# Mutating a nanobody against Aspergillus thioredoxin

The target was thioredoxin from Aspergillus, a small redox protein, or possibly one domain of it. The binder was a nanobody, numbered here sequentially along its chain, as is the target.

Target sequence: MAYSLPLDITDRFLCVTSKSEFDTLIESSKVVIIFCTAEWCGPCKAMDPLFYEHAAEYKERSDSMKFVKVDTDDVPELAQELGIRSIPAFLVFENGEKVDSAANPAALKQLVDWAAGQLE

Starting nanobody: EVQLQASGGGLVQAGGSLRLSCAASGRSVSSLTTAWFRQAPGKEREFVTAISSYRGRTSYTDSVKGRFTISRDNAKNTVYLEMNSLKPEDTAVYYCATREYRYNPANNTYEIYTYWGQGTQVTVSS

The site on the target comprised the active-site region around Glu39, Trp40, Cys41 and Pro43, a stretch from Thr72 to Gln80, and a segment from Ile84 to Ala89 with nearby Ala103. All structures and outcomes were model predictions, and experiments might show otherwise. Each mutant was made from the best design so far, the incumbent, and compared with it.

## 1. Positions 52 and 112

The first mutant had histidine in place of Ser52 (CDR2) and aspartate in place of Ile112 (CDR3). The serine had rested against target Asp73. The isoleucine had lain along target Ile84, Arg85 and Ser86, with a main-chain hydrogen bond to Arg85.

This binder was predicted to bind far more weakly than the incumbent. It could not be placed reliably on the target, so its contacts were unknown. Crowding at 52 or a partly buried charge at 112 may have been responsible.

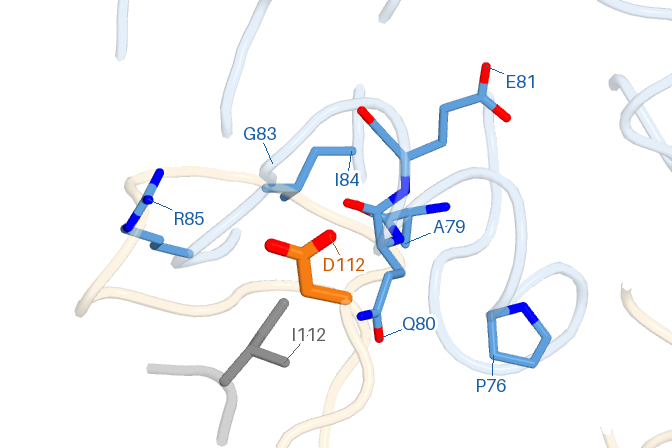
Aspartate in place of Ile112, laid onto the earlier design's pose near target Ile84 and Arg85, with the old side chain gray, the new orange and target residues blue. Throughout, dashed lines are the polar contacts of just the one model drawn; the description keeps to bonds found in a majority of the models.

## 2. Positions 59 and 101

Threonine stood in place of Ser59, which had grazed target Asp74, and histidine in place of Tyr101. The tyrosine had touched target Trp40, Asp73 and Ile87 and hydrogen-bonded to Thr72 and the backbones of Thr72 and Asp73.

Versus the incumbent, the pair was predicted to bind about equally well and was not kept. Thr59 remained peripheral, and His101 retained only target Trp40. Binder Thr109 gained target Pro88, while binder Ile112 lost target Ile84 and Ser86. The contacts did not explain the parity, although histidine preserved an aromatic ring.

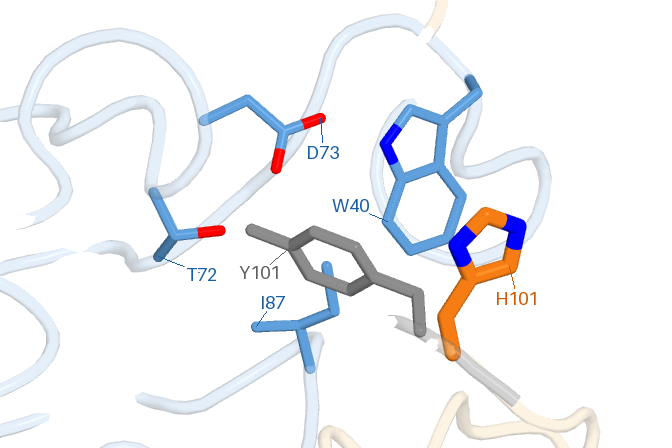
Histidine in place of Tyr101, with target Trp40, Thr72, Asp73 and Ile87.

## 3. Position 109

This mutant carried arginine in place of Thr109, a CDR3 residue that had only brushed target Ser86, Ile87 and Pro88.

For predicted binding, the mutation was beneficial, and the mutant became the incumbent. Arg109 hydrogen-bonded to target Ser86 and the backbones of Pro88 and Ala103. Its long side chain, tipped with hydrogen-bond donors, probably reached acceptors that threonine could not.

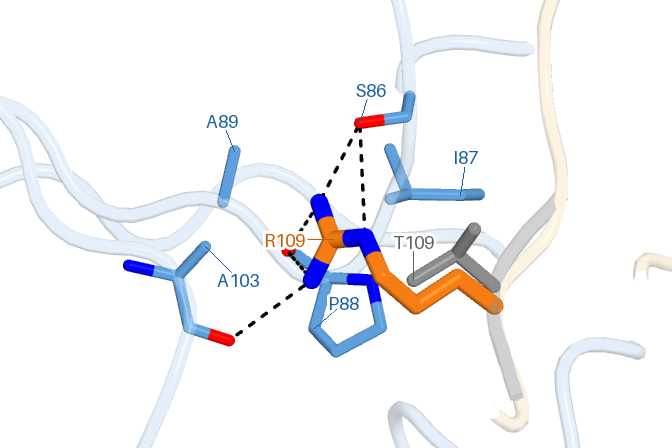
Arginine in place of Thr109, with target Ser86, Pro88 and Ala103.

## 4. Positions 53 and 99

Lysine was put in place of Ser53, which had hydrogen-bonded to target Asp73, and tryptophan in place of Arg99. The arginine had touched target Pro76 and hydrogen-bonded to the backbones of Thr72 and Pro76.

The computed verdict was favorable, and both mutations were carried forward. Lys53 leaned on target Trp40 and bonded to Asp73 through its own backbone, while Trp99 covered target Pro76 and Gln80. Added nonpolar contact plausibly outweighed the lost hydrogen bonds, but neither mutation could be credited alone.

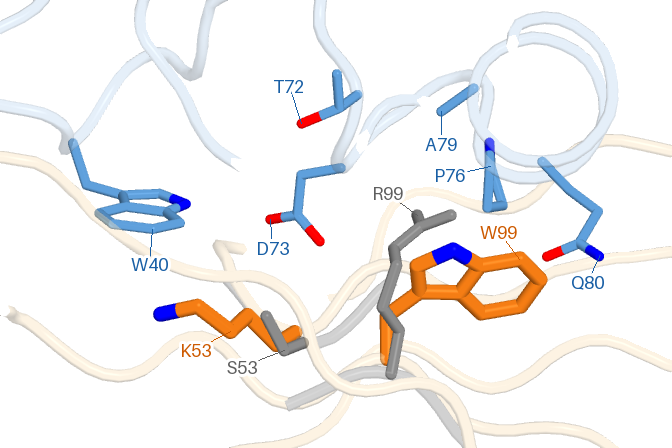
Tryptophan in place of Arg99 and lysine in place of Ser53, with target Trp40, Asp73, Pro76 and Gln80.

## 5. Positions 55 and 114

Tyrosine went in place of Arg55, which had formed a salt bridge with target Glu39, and alanine in place of Thr114, which had no lasting target contact.

The predicted result was a loss relative to the incumbent. Tyr55 still touched target Glu39, Ala114 stayed clear, and binder Lys53 left target Trp40. Removal of the charge pair seemed the likeliest cause.

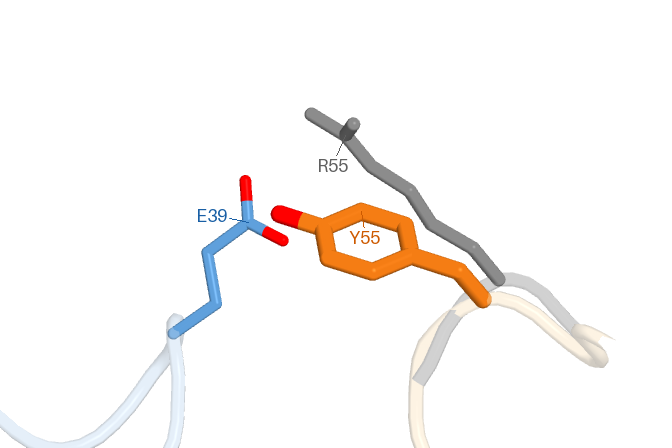
Tyrosine in place of Arg55, with target Glu39.

## 6. Position 101

The sole mutation was leucine in place of Tyr101, whose ring lay against target Trp40 and Ile87 and which hydrogen-bonded to target Thr72 and Asp73.

This binder was expected to bind far more weakly than the incumbent. Leu101 touched only target Ile87, and binder Lys53 lost its backbone bond to target Asp73. Since histidine had been tolerated without tyrosine's hydrogen bonds, a flat aromatic ring may have mattered more than hydrophobicity.

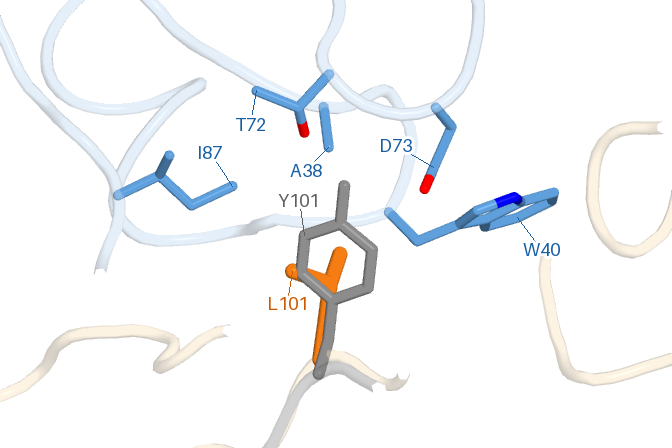
Leucine in place of Tyr101, with target Trp40, Thr72, Asp73 and Ile87.

## 7. Position 59

Histidine was tried in place of Ser59, at the edge of the interface beside target Asp74.

Versus the incumbent, it was predicted to bind worse. Yet His59 pressed against target Asp74 and hydrogen-bonded to its backbone. These added contacts did not account for the decline.

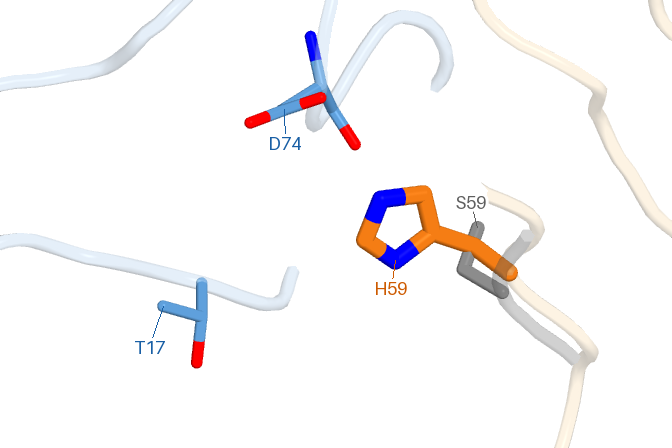
Histidine in place of Ser59, with target Thr17 and Asp74.

## 8. Positions 52 and 111

This mutant combined threonine in place of Ser52, next to target Asp73, with lysine in place of Glu111, which had skimmed target Arg85 and Ser86.

For modelled binding, the pair was very harmful. Both positions kept their neighbors, and binder Arg109 gained contact with target Pro88. However, binder Ala50 left target Pro76, and binder Lys53 and Tyr54 lost their backbone bonds to target Asp73. Threonine's extra methyl may have displaced CDR2, though repulsion between Lys111 and target Arg85 was also possible.

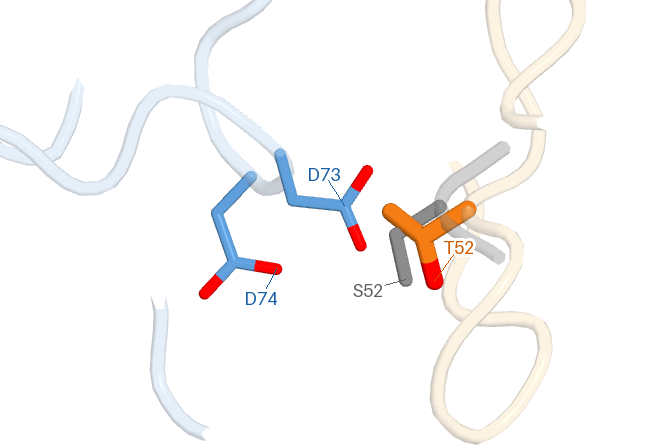
Threonine in place of Ser52, with target Asp73 and Asp74.

## 9. Position 54

Valine was placed where Tyr54 had spanned target Glu39 and Trp40 and made a backbone hydrogen bond to target Asp73.

The predicted verdict was strongly unfavorable. Val54 kept only target Trp40. Binder Lys53 gained contact with target Asp73, but binder Arg57 lost its salt bridge to target Glu39. The large ring had probably helped to seat the surrounding loop.

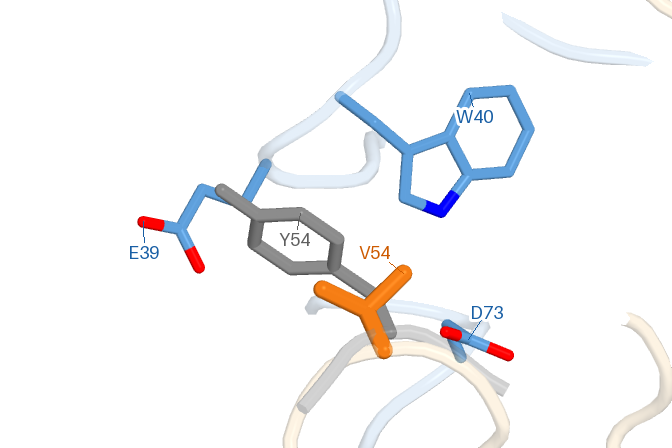
Valine in place of Tyr54, with target Glu39, Trp40 and Asp73.

## 10. Positions 54 and 114

Here threonine stood in place of Tyr54, the neighbor of target Glu39, Trp40 and Asp73, and serine in place of the noncontacting Thr114.

The computed result was a loss, though a milder one than with valine. Thr54 gave up target Glu39 but kept Trp40 and the backbone bond to Asp73, adding hydrogen bonds to both. Ser114 made no steady contact, and binder Lys53 lost its bond to target Asp73. A hydroxyl perhaps compensated partly for the missing ring.

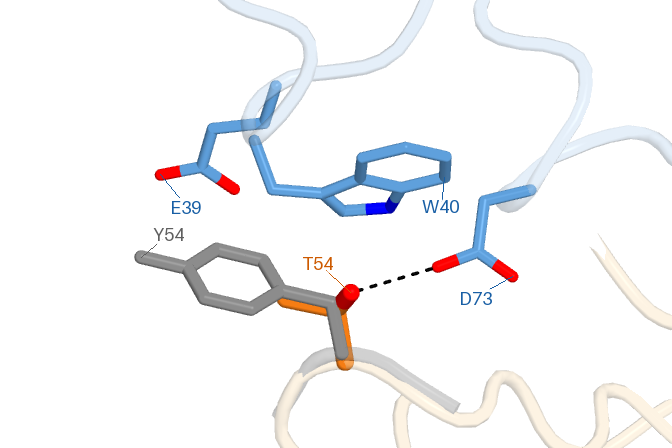
Threonine in place of Tyr54, with target Glu39, Trp40 and Asp73.

## 11. Positions 101 and 109

Threonine went in place of both Tyr101, beside target Trp40, Thr72, Asp73 and Ile87, and Arg109, which had bonded to target Ser86, Pro88 and Ala103.

This binder was predicted to bind much more weakly than the incumbent. Thr101 touched only target Trp40, and Thr109 rested on target Ile87 and Pro88 without hydrogen bonds. Binder Lys53 and Tyr54 lost their bonds to target Asp73, and Tyr54 left target Glu39. Undoing the earlier gain at 109 and removing the ring at 101 probably both contributed.

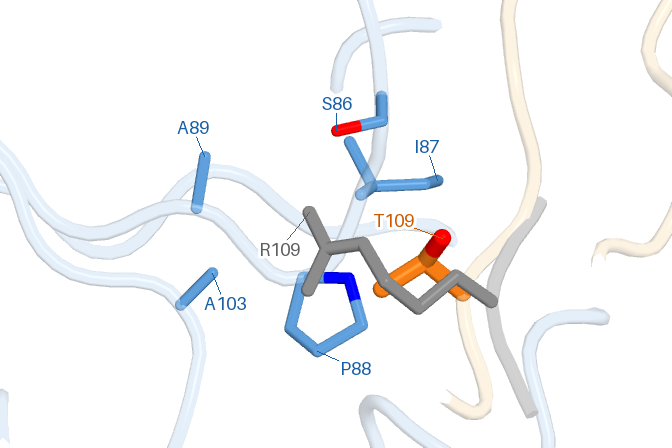
Threonine in place of Arg109, with target Ser86, Ile87, Pro88 and Ala103.

## 12. Position 33

The mutation was valine in place of Thr33, a CDR1 residue that had hydrogen-bonded to target Asp73 and touched Pro76.

Predicted binding was about equal to the incumbent's, so threonine stayed. Val33 touched both target residues without the hydrogen bond. The two side chains are similar in shape, which suggested that fit mattered more than the hydroxyl.

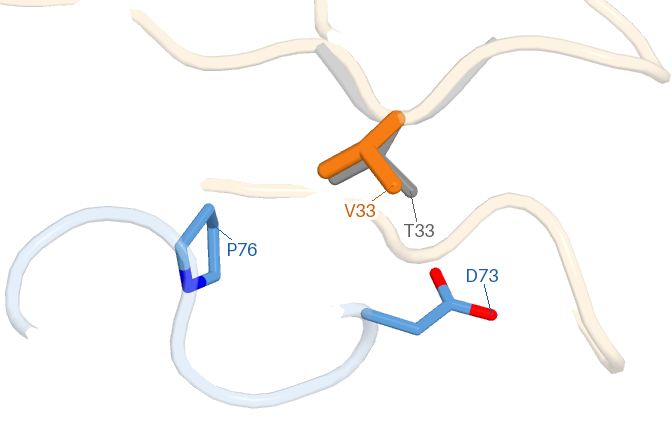
Valine in place of Thr33, with target Asp73 and Pro76.

## 13. Positions 52 and 53

Isoleucine went in place of Ser52, beside target Asp73, and glutamate in place of Lys53, which had touched target Trp40 and bonded to Asp73.

For predicted binding, the combination was severely harmful. Ile52 still touched target Asp73, but Glu53 brought a like charge close to it. Binder Ala50 lost target Pro76, Tyr54 its bond to target Asp73, and Arg57 its salt bridge to target Glu39. Repulsion and crowding were both plausible causes.

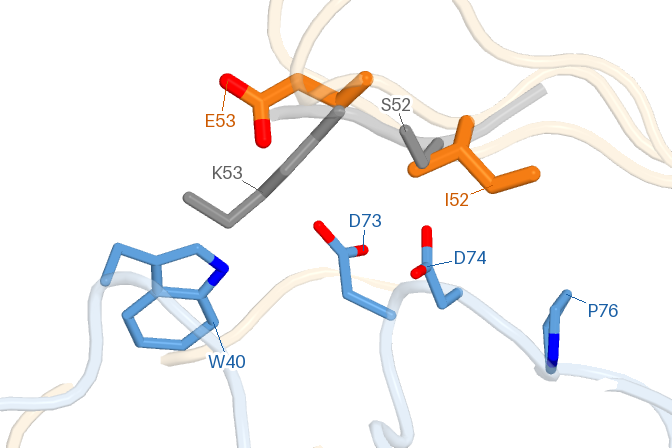
Isoleucine in place of Ser52 and glutamate in place of Lys53, with target Trp40, Asp73 and Asp74.

## 14. Position 108

Phenylalanine was tested in place of Asn108, a CDR3 residue resting on target Pro43.

The modelled verdict was neutral, and the incumbent remained. Phe108 merely grazed target Pro43 and Pro88, so the ring apparently found little surface to bury.

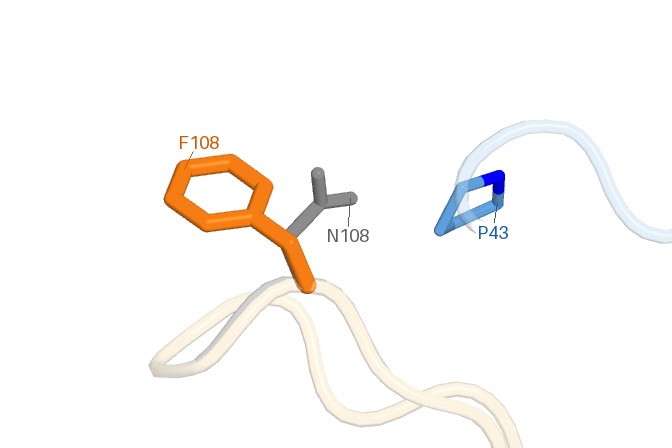
Phenylalanine in place of Asn108, with target Pro43.

## 15. Positions 50 and 111

This mutant had valine in place of Ala50, which touched target Pro76, and methionine in place of Glu111, at the fringe of target Arg85 and Ser86.

The predicted result was approximate parity, and neither mutation was kept. Val50 retained target Pro76 and Met111 settled against target Ser86, while binder Lys53 lost its bond to target Asp73. Small gains and losses may have cancelled.

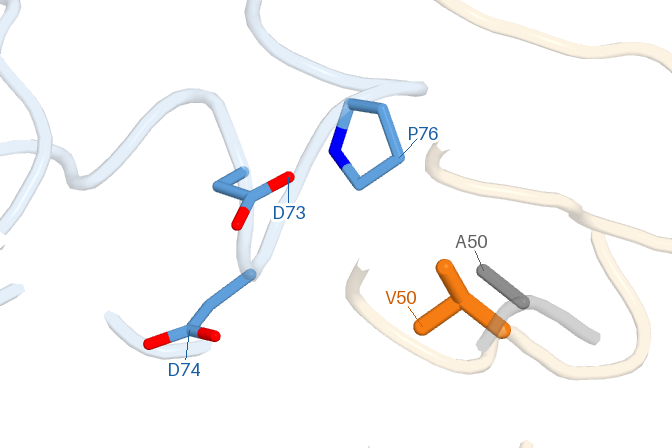
Valine in place of Ala50, with target Asp73, Asp74 and Pro76.

## 16. Positions 53 and 99

Isoleucine stood in place of Lys53, the partner of target Trp40 and Asp73, and tyrosine in place of Trp99, which had covered target Pro76 and Gln80.

This binder was predicted to bind more strongly and became the incumbent. Ile53 nestled against both target residues and kept the backbone bond to Asp73. Tyr99 retained its neighbors and added a hydrogen bond to target Gln80, although binder Tyr110 lost its packing against target Ile87. The gain could have come from snugger packing at 53, the hydroxyl at 99, or both.

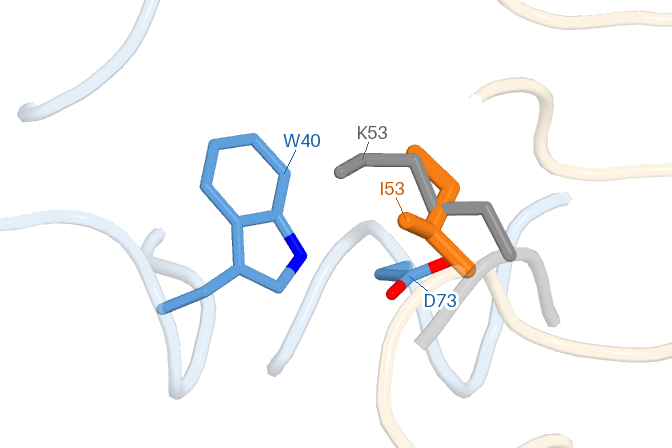
Isoleucine in place of Lys53, with target Trp40 and Asp73.

## 17. Positions 101 and 110

Leucine went in place of Tyr101, beside target Trp40, Thr72, Asp73 and Ile87, and glutamate in place of Tyr110. The latter had covered target Trp40, Cys41 and Pro43 and made a main-chain bond to Ile87.

Versus the incumbent, the pair was expected to bind far worse. Leu101 touched only target Ile87. Glu110 kept the main-chain bond and touched target Cys41 and Ile87, but lost Trp40 and Pro43. Binder Tyr103 and Arg109 gained contacts with target Pro43 and Ser86, respectively, while binder Thr33, Ser52 and Ile53 lost interactions with target Asp73. Leucine alone had already been very costly, so glutamate's share was uncertain.

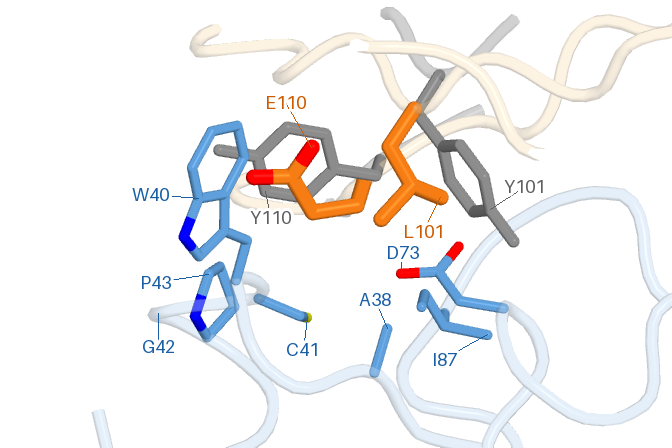
Glutamate in place of Tyr110 and leucine in place of Tyr101, with target Trp40, Cys41, Pro43 and Ile87.

## What the predictions favored

The best design was mutant 16, which differed from the start by Ile53, Tyr99 and Arg109. It was predicted, with a confidently modelled interface, to bind far better than the starting nanobody.

Final nanobody: EVQLQASGGGLVQAGGSLRLSCAASGRSVSSLTTAWFRQAPGKEREFVTAISIYRGRTSYTDSVKGRFTISRDNAKNTVYLEMNSLKPEDTAVYYCATYEYRYNPANNRYEIYTYWGQGTQVTVSS

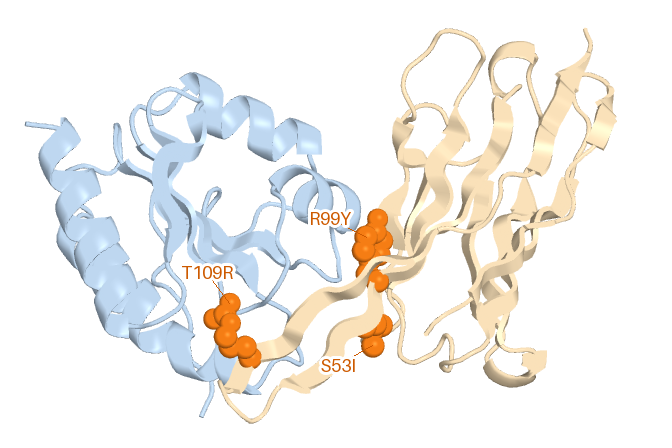
The final complex, with the target pale blue, the binder pale orange and side chains that differ from the start as orange spheres.

The predictions favored aromatic rings at binder positions 54 and 101, beside target Trp40, and arginine at 109, reaching target Ser86 and the nearby backbone. They also favored isoleucine at 53, against target Trp40 and Asp73, together with tyrosine at 99, over target Pro76 and Gln80. Binder Arg55 and Arg57 complemented the acidic patch of target Glu39 and Asp74. Binder Tyr110 and Ile112 made main-chain bonds to target Ile87 and Arg85, although their side chains were never tested alone.

The clearest changes to avoid were nonaromatic residues at 54 or 101 and histidine at 59. Enlarging Ser52, removing the charge at 55, and placing acids at 53, 110 or 112 also accompanied predicted losses, but only in double mutants. Positions 33, 50 and 108 tolerated the substitutions tried without predicted benefit.